Mutating an antibody Fv against 7,8-dihydroneopterin aldolase

A glutamate sat just past the end of a helix in the target, 7,8-dihydroneopterin aldolase from Saprospiraceae, and two arginines from the starting antibody's heavy chain formed salt bridges with it. The heavy chain covered the loop containing this glutamate, while the light chain lay across the neighboring helices. All structures and binding outcomes described here were predicted in silico, not measured.

Target sequence: MAKIKLDGMSFYAHHGYYTHERTRGNNYMVDVTVETNIDGAALDDDLHQTINYEIIYRICSDIMEEPCKLIETVAFRIAHEIKKTFPKLKNIVVVLHKIKPELGGPVQSAQIIYKLK

Starting design: VH: EVQLVESGGGLVQPGGSLRLSCAASGFDLDESGMVWVRQAPGKGLEWVAFIRTNSDLKYYADTMKGRFTISRDNSKNTLYLQMNSLRAEDTAVYYCTRRDPTNTIFDVWGQGTLVTVSS VL: DIQMTQSPSSLSASVGDRVTITCSASSSIVLVYWYQQKPGKSPKPWIYRTSILASGVPSRFSGSGSGTDFTLTISSLQPEDFATYYCQHSHNGSMTFGQGTKVEIK

Residues were numbered sequentially along each chain, making that glutamate target Glu66. Antibody residues are marked heavy or light, and all others belong to the target. Each mutant was compared with the reference, the best design up to that point.

The first mutant carried heavy T53V in CDR-H2, where the threonine had hydrogen-bonded to Glu66 and the backbone of Pro67. It ranked worse. Valine kept the main-chain bond to Glu66 but lost the bond to Pro67, and heavy Asn54 lost its bond to Arg22. Threonine's bulk without its hydroxyl probably suited this polar spot poorly.

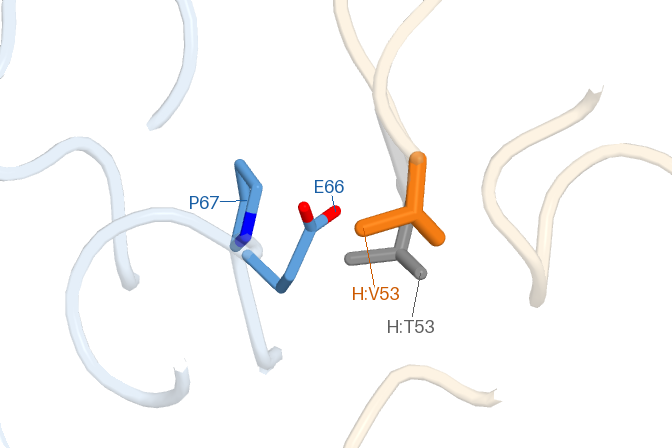
Heavy T53V beside target Glu66 and Pro67, with the old side chain gray, the new one orange and target residues blue. Throughout, dashed lines are the polar contacts of just the one model drawn; the text counts only contacts that most of the models share.

The next mutant paired heavy G33K with heavy R99K. The CDR-H1 glycine had grazed Glu66, and the CDR-H3 arginine had formed a salt bridge with it. The pair was predicted to be deleterious. Heavy Lys33 bridged to Glu65, heavy Lys99 found no steady partner, and heavy Arg52 also let go of Glu66. Leaving that carboxylate without either salt bridge was the likely cost.

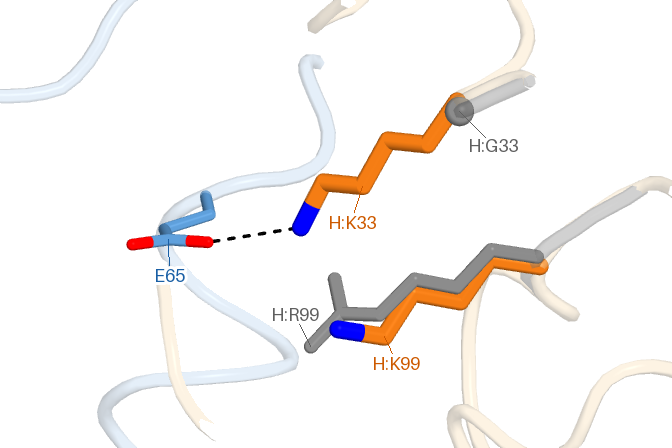
Heavy G33K and R99K near target Glu65, with the old binder laid onto the new pose.

Heavy R52H replaced a CDR-H2 arginine that had salt-bridged to Glu65 and Glu66 and rested against Pro67. The mutation was predicted to weaken binding. Histidine still touched Glu65 and hydrogen-bonded to Glu66, but a short, mostly uncharged ring presumably could not replace the ion pairs.

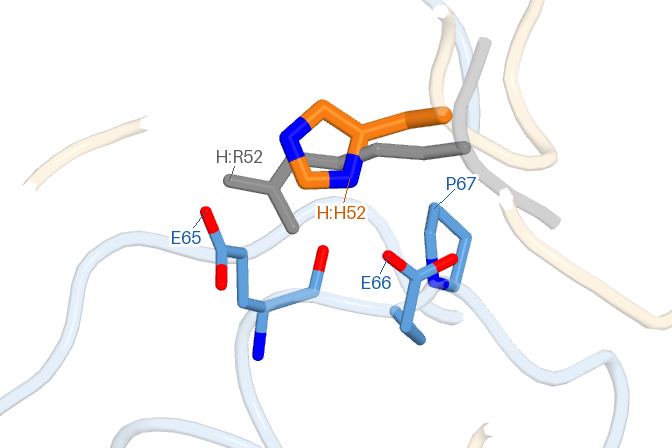
Heavy R52H with target Glu65, Glu66 and Pro67.

Heavy P101N came with light S90Q. The CDR-H3 proline had leaned on Arg77, and the CDR-L3 serine had bonded to Arg58 through its backbone. This mutant ranked worse. Glutamine preserved that bond, whereas asparagine only brushed Ile63, Glu66 and Arg77. Looser packing may have contributed, though neither mutation was tested alone.

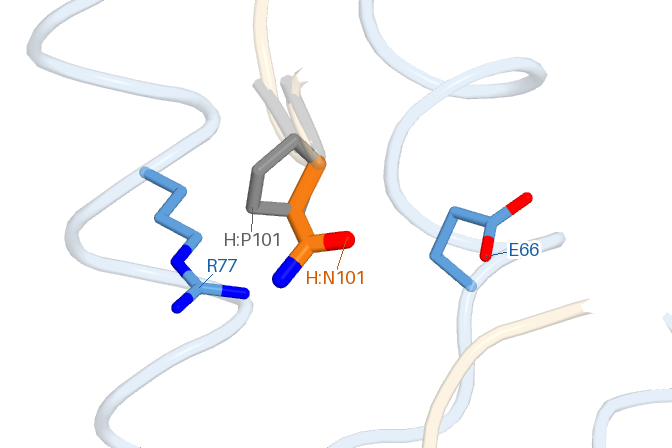
Heavy P101N with target Glu66 and Arg77.

Heavy N103S shortened a CDR-H3 residue in faint contact with Glu81. It was predicted to be neutral and was not kept. Serine made the same marginal contact, suggesting that little depended on this side chain.

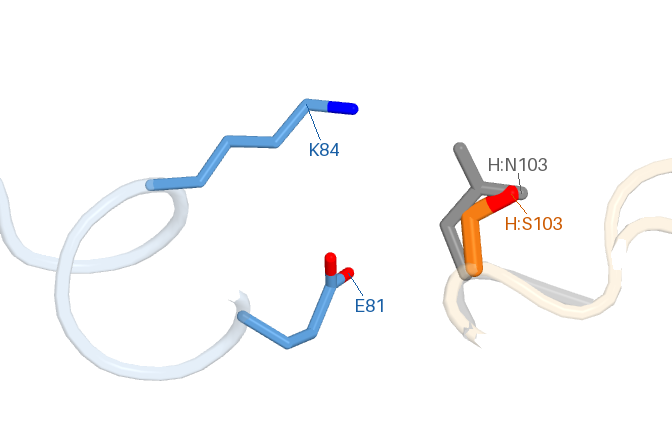
Heavy N103S near target Glu81 and Lys84.

Heavy S55D altered a CDR-H2 serine that had just reached Pro67. The mutant ranked far worse. Aspartate only skimmed His14 and Pro67, but nearby heavy Arg52 lost its Glu65 salt bridge and its packing against both glutamates. An added negative charge near an acidic patch may have disturbed the arginine's pairing.

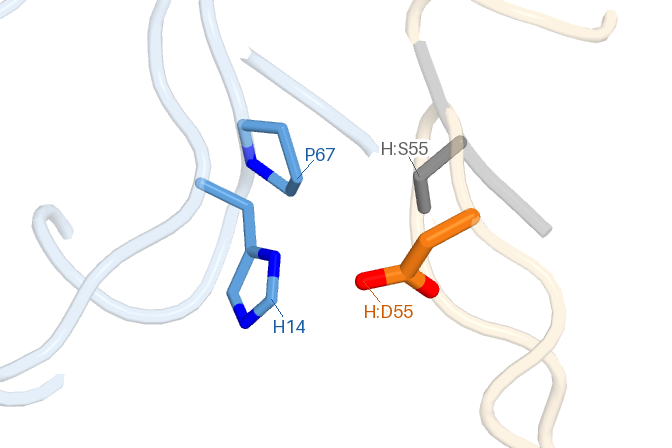
Heavy S55D near target His14 and Pro67.

Light Y33F removed the hydroxyl from a CDR-L1 tyrosine that had grazed Asp62. It ranked about the same, and the reference stood. Phenylalanine made no lasting target contact, so the original touch was probably dispensable.

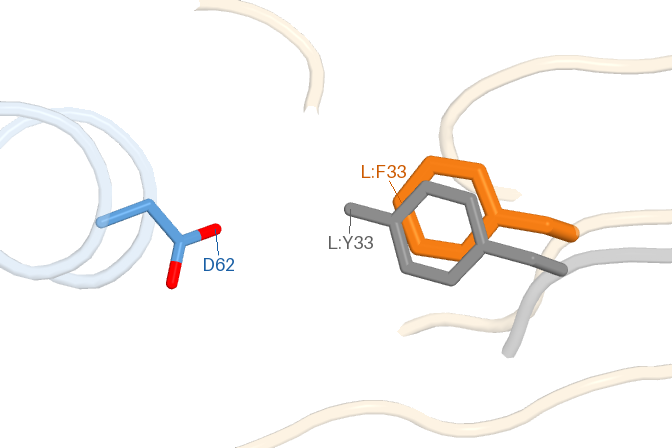
Light Y33F near target Asp62.

Heavy T53R was combined with light Y48D. The threonine had bonded to Glu66 and Pro67, while the framework tyrosine had lightly touched Glu81 and Lys84. The combination was predicted to be strongly deleterious. No reliable pose emerged, so contacts could not explain the result. Crowding by arginine and repulsion between aspartate and Glu81 were both possible.

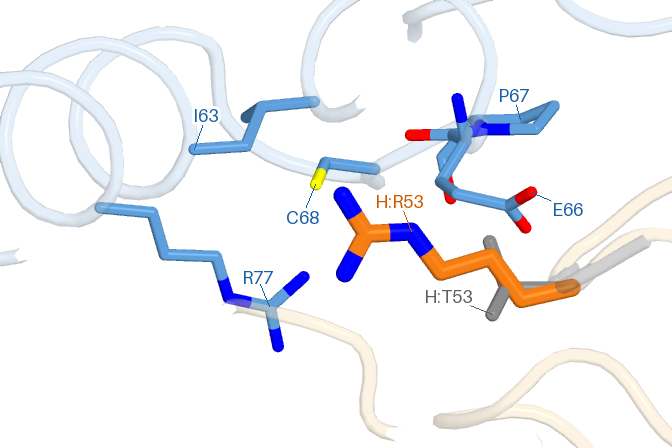
Heavy T53R laid onto the earlier design's pose, with target Ile63, Glu66, Pro67, Cys68 and Arg77.

Heavy N54E changed a CDR-H2 asparagine that had packed against Arg22 and Pro67 and hydrogen-bonded to both. It was predicted to weaken binding. Glutamate retained only the Pro67 packing and formed no salt bridge with Arg22 or Lys69. Its charge probably paid a desolvation cost for little return.

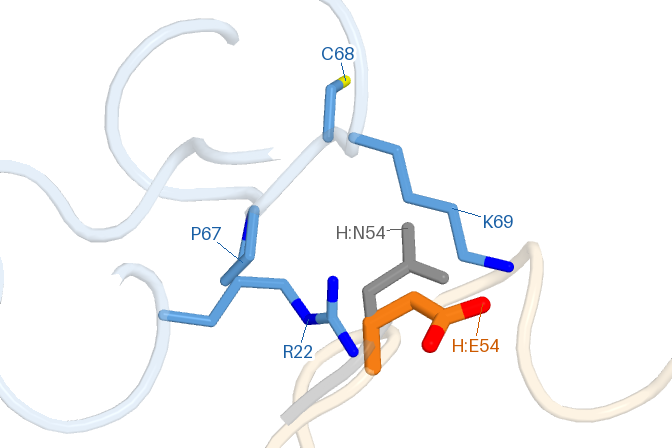
Heavy N54E with target Arg22, Pro67, Cys68 and Lys69.

Heavy T53N and light Y48F revisited the threonine bonded to Glu66 and Pro67 and the tyrosine beside Glu81 and Lys84. Together they were predicted to be neutral, and neither was retained. Asparagine bonded to both loop residues, and phenylalanine settled against Lys84. Heavy Arg99 gained a salt bridge to Glu65 while heavy Arg52 lost its own bridges, so gains and losses may have cancelled.

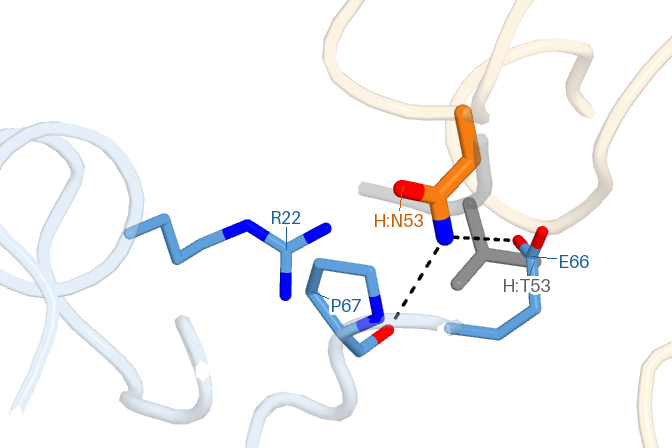
Heavy T53N with target Arg22, Glu66 and Pro67.

Heavy N54L placed a hydrophobic side chain where asparagine had met Arg22 and Pro67. The mutation was predicted to be beneficial, and this mutant became the reference. Leucine gave up the hydrogen bond to Pro67 but kept the main-chain bond to Arg22, and its packing spread from those residues to Cys68 and Lys69. The gain likely came from nonpolar contact, which even arginine and lysine can offer along their aliphatic stems.

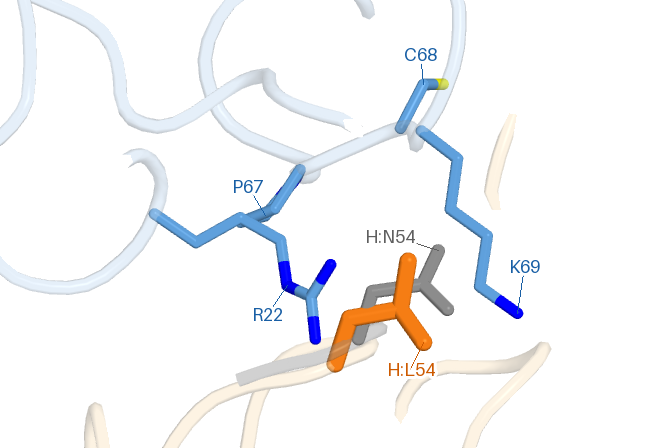
Heavy N54L with target Arg22, Pro67, Cys68 and Lys69.

Heavy R52K and light Y48T were made in this new reference, where the arginine had bridged Glu65 and Glu66 and the tyrosine had packed against and hydrogen-bonded to Lys84. The mutant ranked worse. Lysine paired with Glu65 but not Glu66, and threonine lost touch with the target. Either loss could have been responsible.

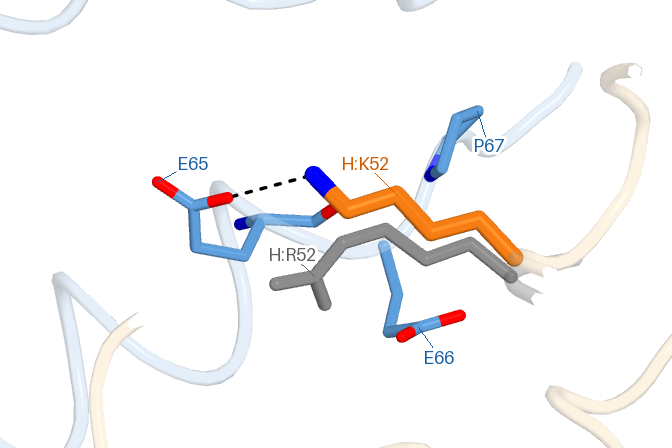
Heavy R52K with target Glu65, Glu66 and Pro67.

Heavy T53A was tried with light S51W. The threonine had bonded to Glu66 and Pro67, whereas the CDR-L2 serine had made no steady contact. The mutant ranked better, and both mutations joined heavy N54L in the reference. Tryptophan lay against Ile55, Thr85 and Phe86, while alanine kept the main-chain bond to Glu66. Heavy Gly33 also gained a backbone bond to Glu66, and heavy Glu31 a salt bridge to Lys69. Burial of a hydrophobic patch, closer seating of the heavy loops, or both may have helped.

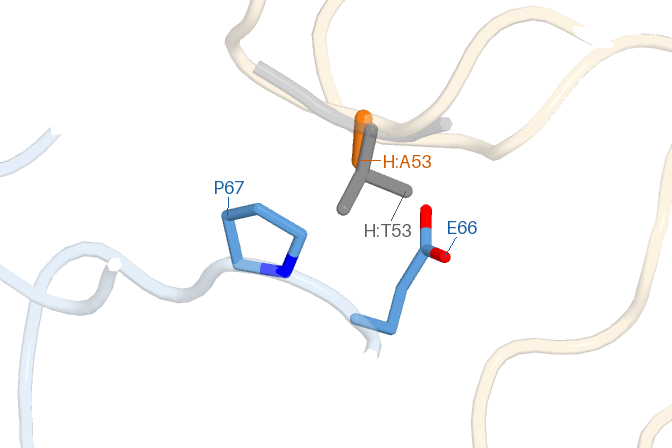
Heavy T53A with target Glu66 and Pro67.

Heavy G33Y and light S90N changed residues whose backbones had bonded to Glu66 and Arg58, respectively. The pair was predicted to be deleterious. Asparagine kept the Arg58 bond, but tyrosine traded the Glu66 bond for packing, and heavy Arg52 slipped off Pro67. The ring may have crowded the loop, although its effect was not isolated.

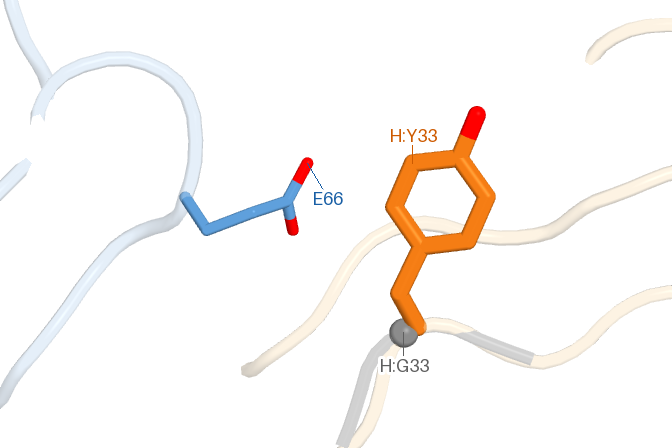
Heavy G33Y beside target Glu66.

Heavy T102S removed a methyl group from a CDR-H3 threonine then resting on Arg77. It was predicted to strengthen binding and was carried forward. Serine lay against Glu81 instead, while several contacts elsewhere disappeared, including the salt bridge from light Arg49 to Asp62. These changes did not readily explain the gain.

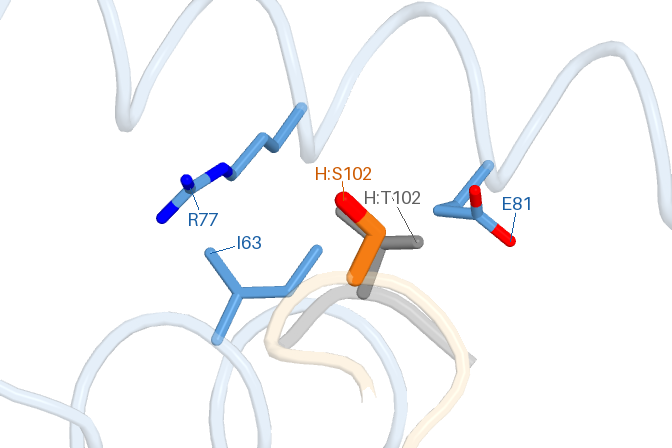
Heavy T102S with target Ile63, Arg77 and Glu81.

Light V30N replaced a CDR-L1 valine nestled against Glu54, Ile55 and Arg58. The mutant ranked worse. Asparagine touched only Glu54, and light Arg49 lost its packing against Glu81. A polar amide was probably a poor match for the nonpolar surface around Ile55.

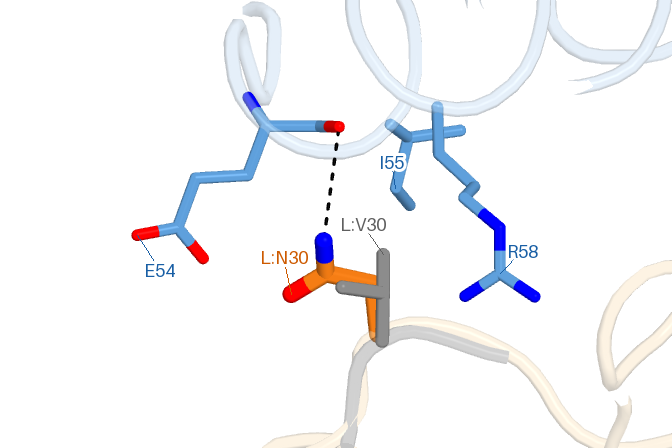
Light V30N with target Glu54, Ile55 and Arg58.

The best design overall carried heavy T53A, N54L and T102S together with light S51W. It ranked far better than the starting design, and its interface was predicted with confidence.

Final design: VH: EVQLVESGGGLVQPGGSLRLSCAASGFDLDESGMVWVRQAPGKGLEWVAFIRALSDLKYYADTMKGRFTISRDNSKNTLYLQMNSLRAEDTAVYYCTRRDPSNTIFDVWGQGTLVTVSS VL: DIQMTQSPSSLSASVGDRVTITCSASSSIVLVYWYQQKPGKSPKPWIYRTWILASGVPSRFSGSGSGTDFTLTISSLQPEDFATYYCQHSHNGSMTFGQGTKVEIK

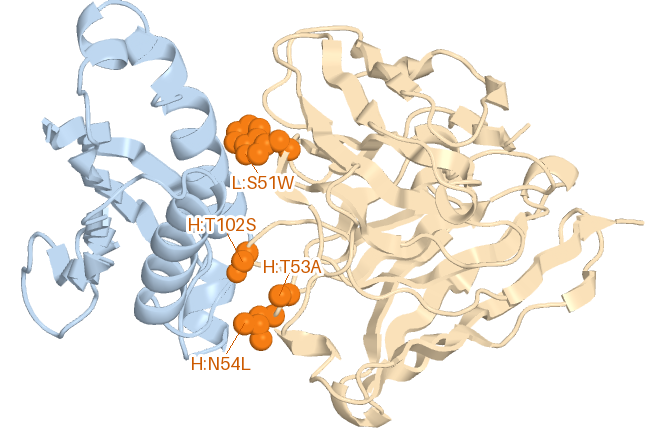
The final complex, with the target pale blue, the binder pale orange and side chains that differ from the start as orange spheres.

Taken together, the predictions favored a charged center with hydrophobic packing on either side. At the center, arginines at heavy 52 and 99 paired with Glu66, the former also with Glu65, while glycine at heavy 33 and alanine at heavy 53 offered Glu66 their backbones. On one flank, leucine at heavy 54 covered Arg22 and Pro67 through Lys69. On the other, light Val30 and Leu31 met Ile55 and Arg58, and light Trp51, tested only alongside heavy Ala53, spanned Ile55, Thr85 and Phe86. Heavy Pro101 rested on Arg77, and Glu81 was met by light Arg49 and a small serine at heavy 102.

The predictions disfavored acidic residues at heavy 54 and 55, valine at heavy 53 and a polar amide at light 30. They also went against mutants that replaced the central arginines, even with lysine, or enlarged heavy Gly33, although most of those changes were seen only in combination.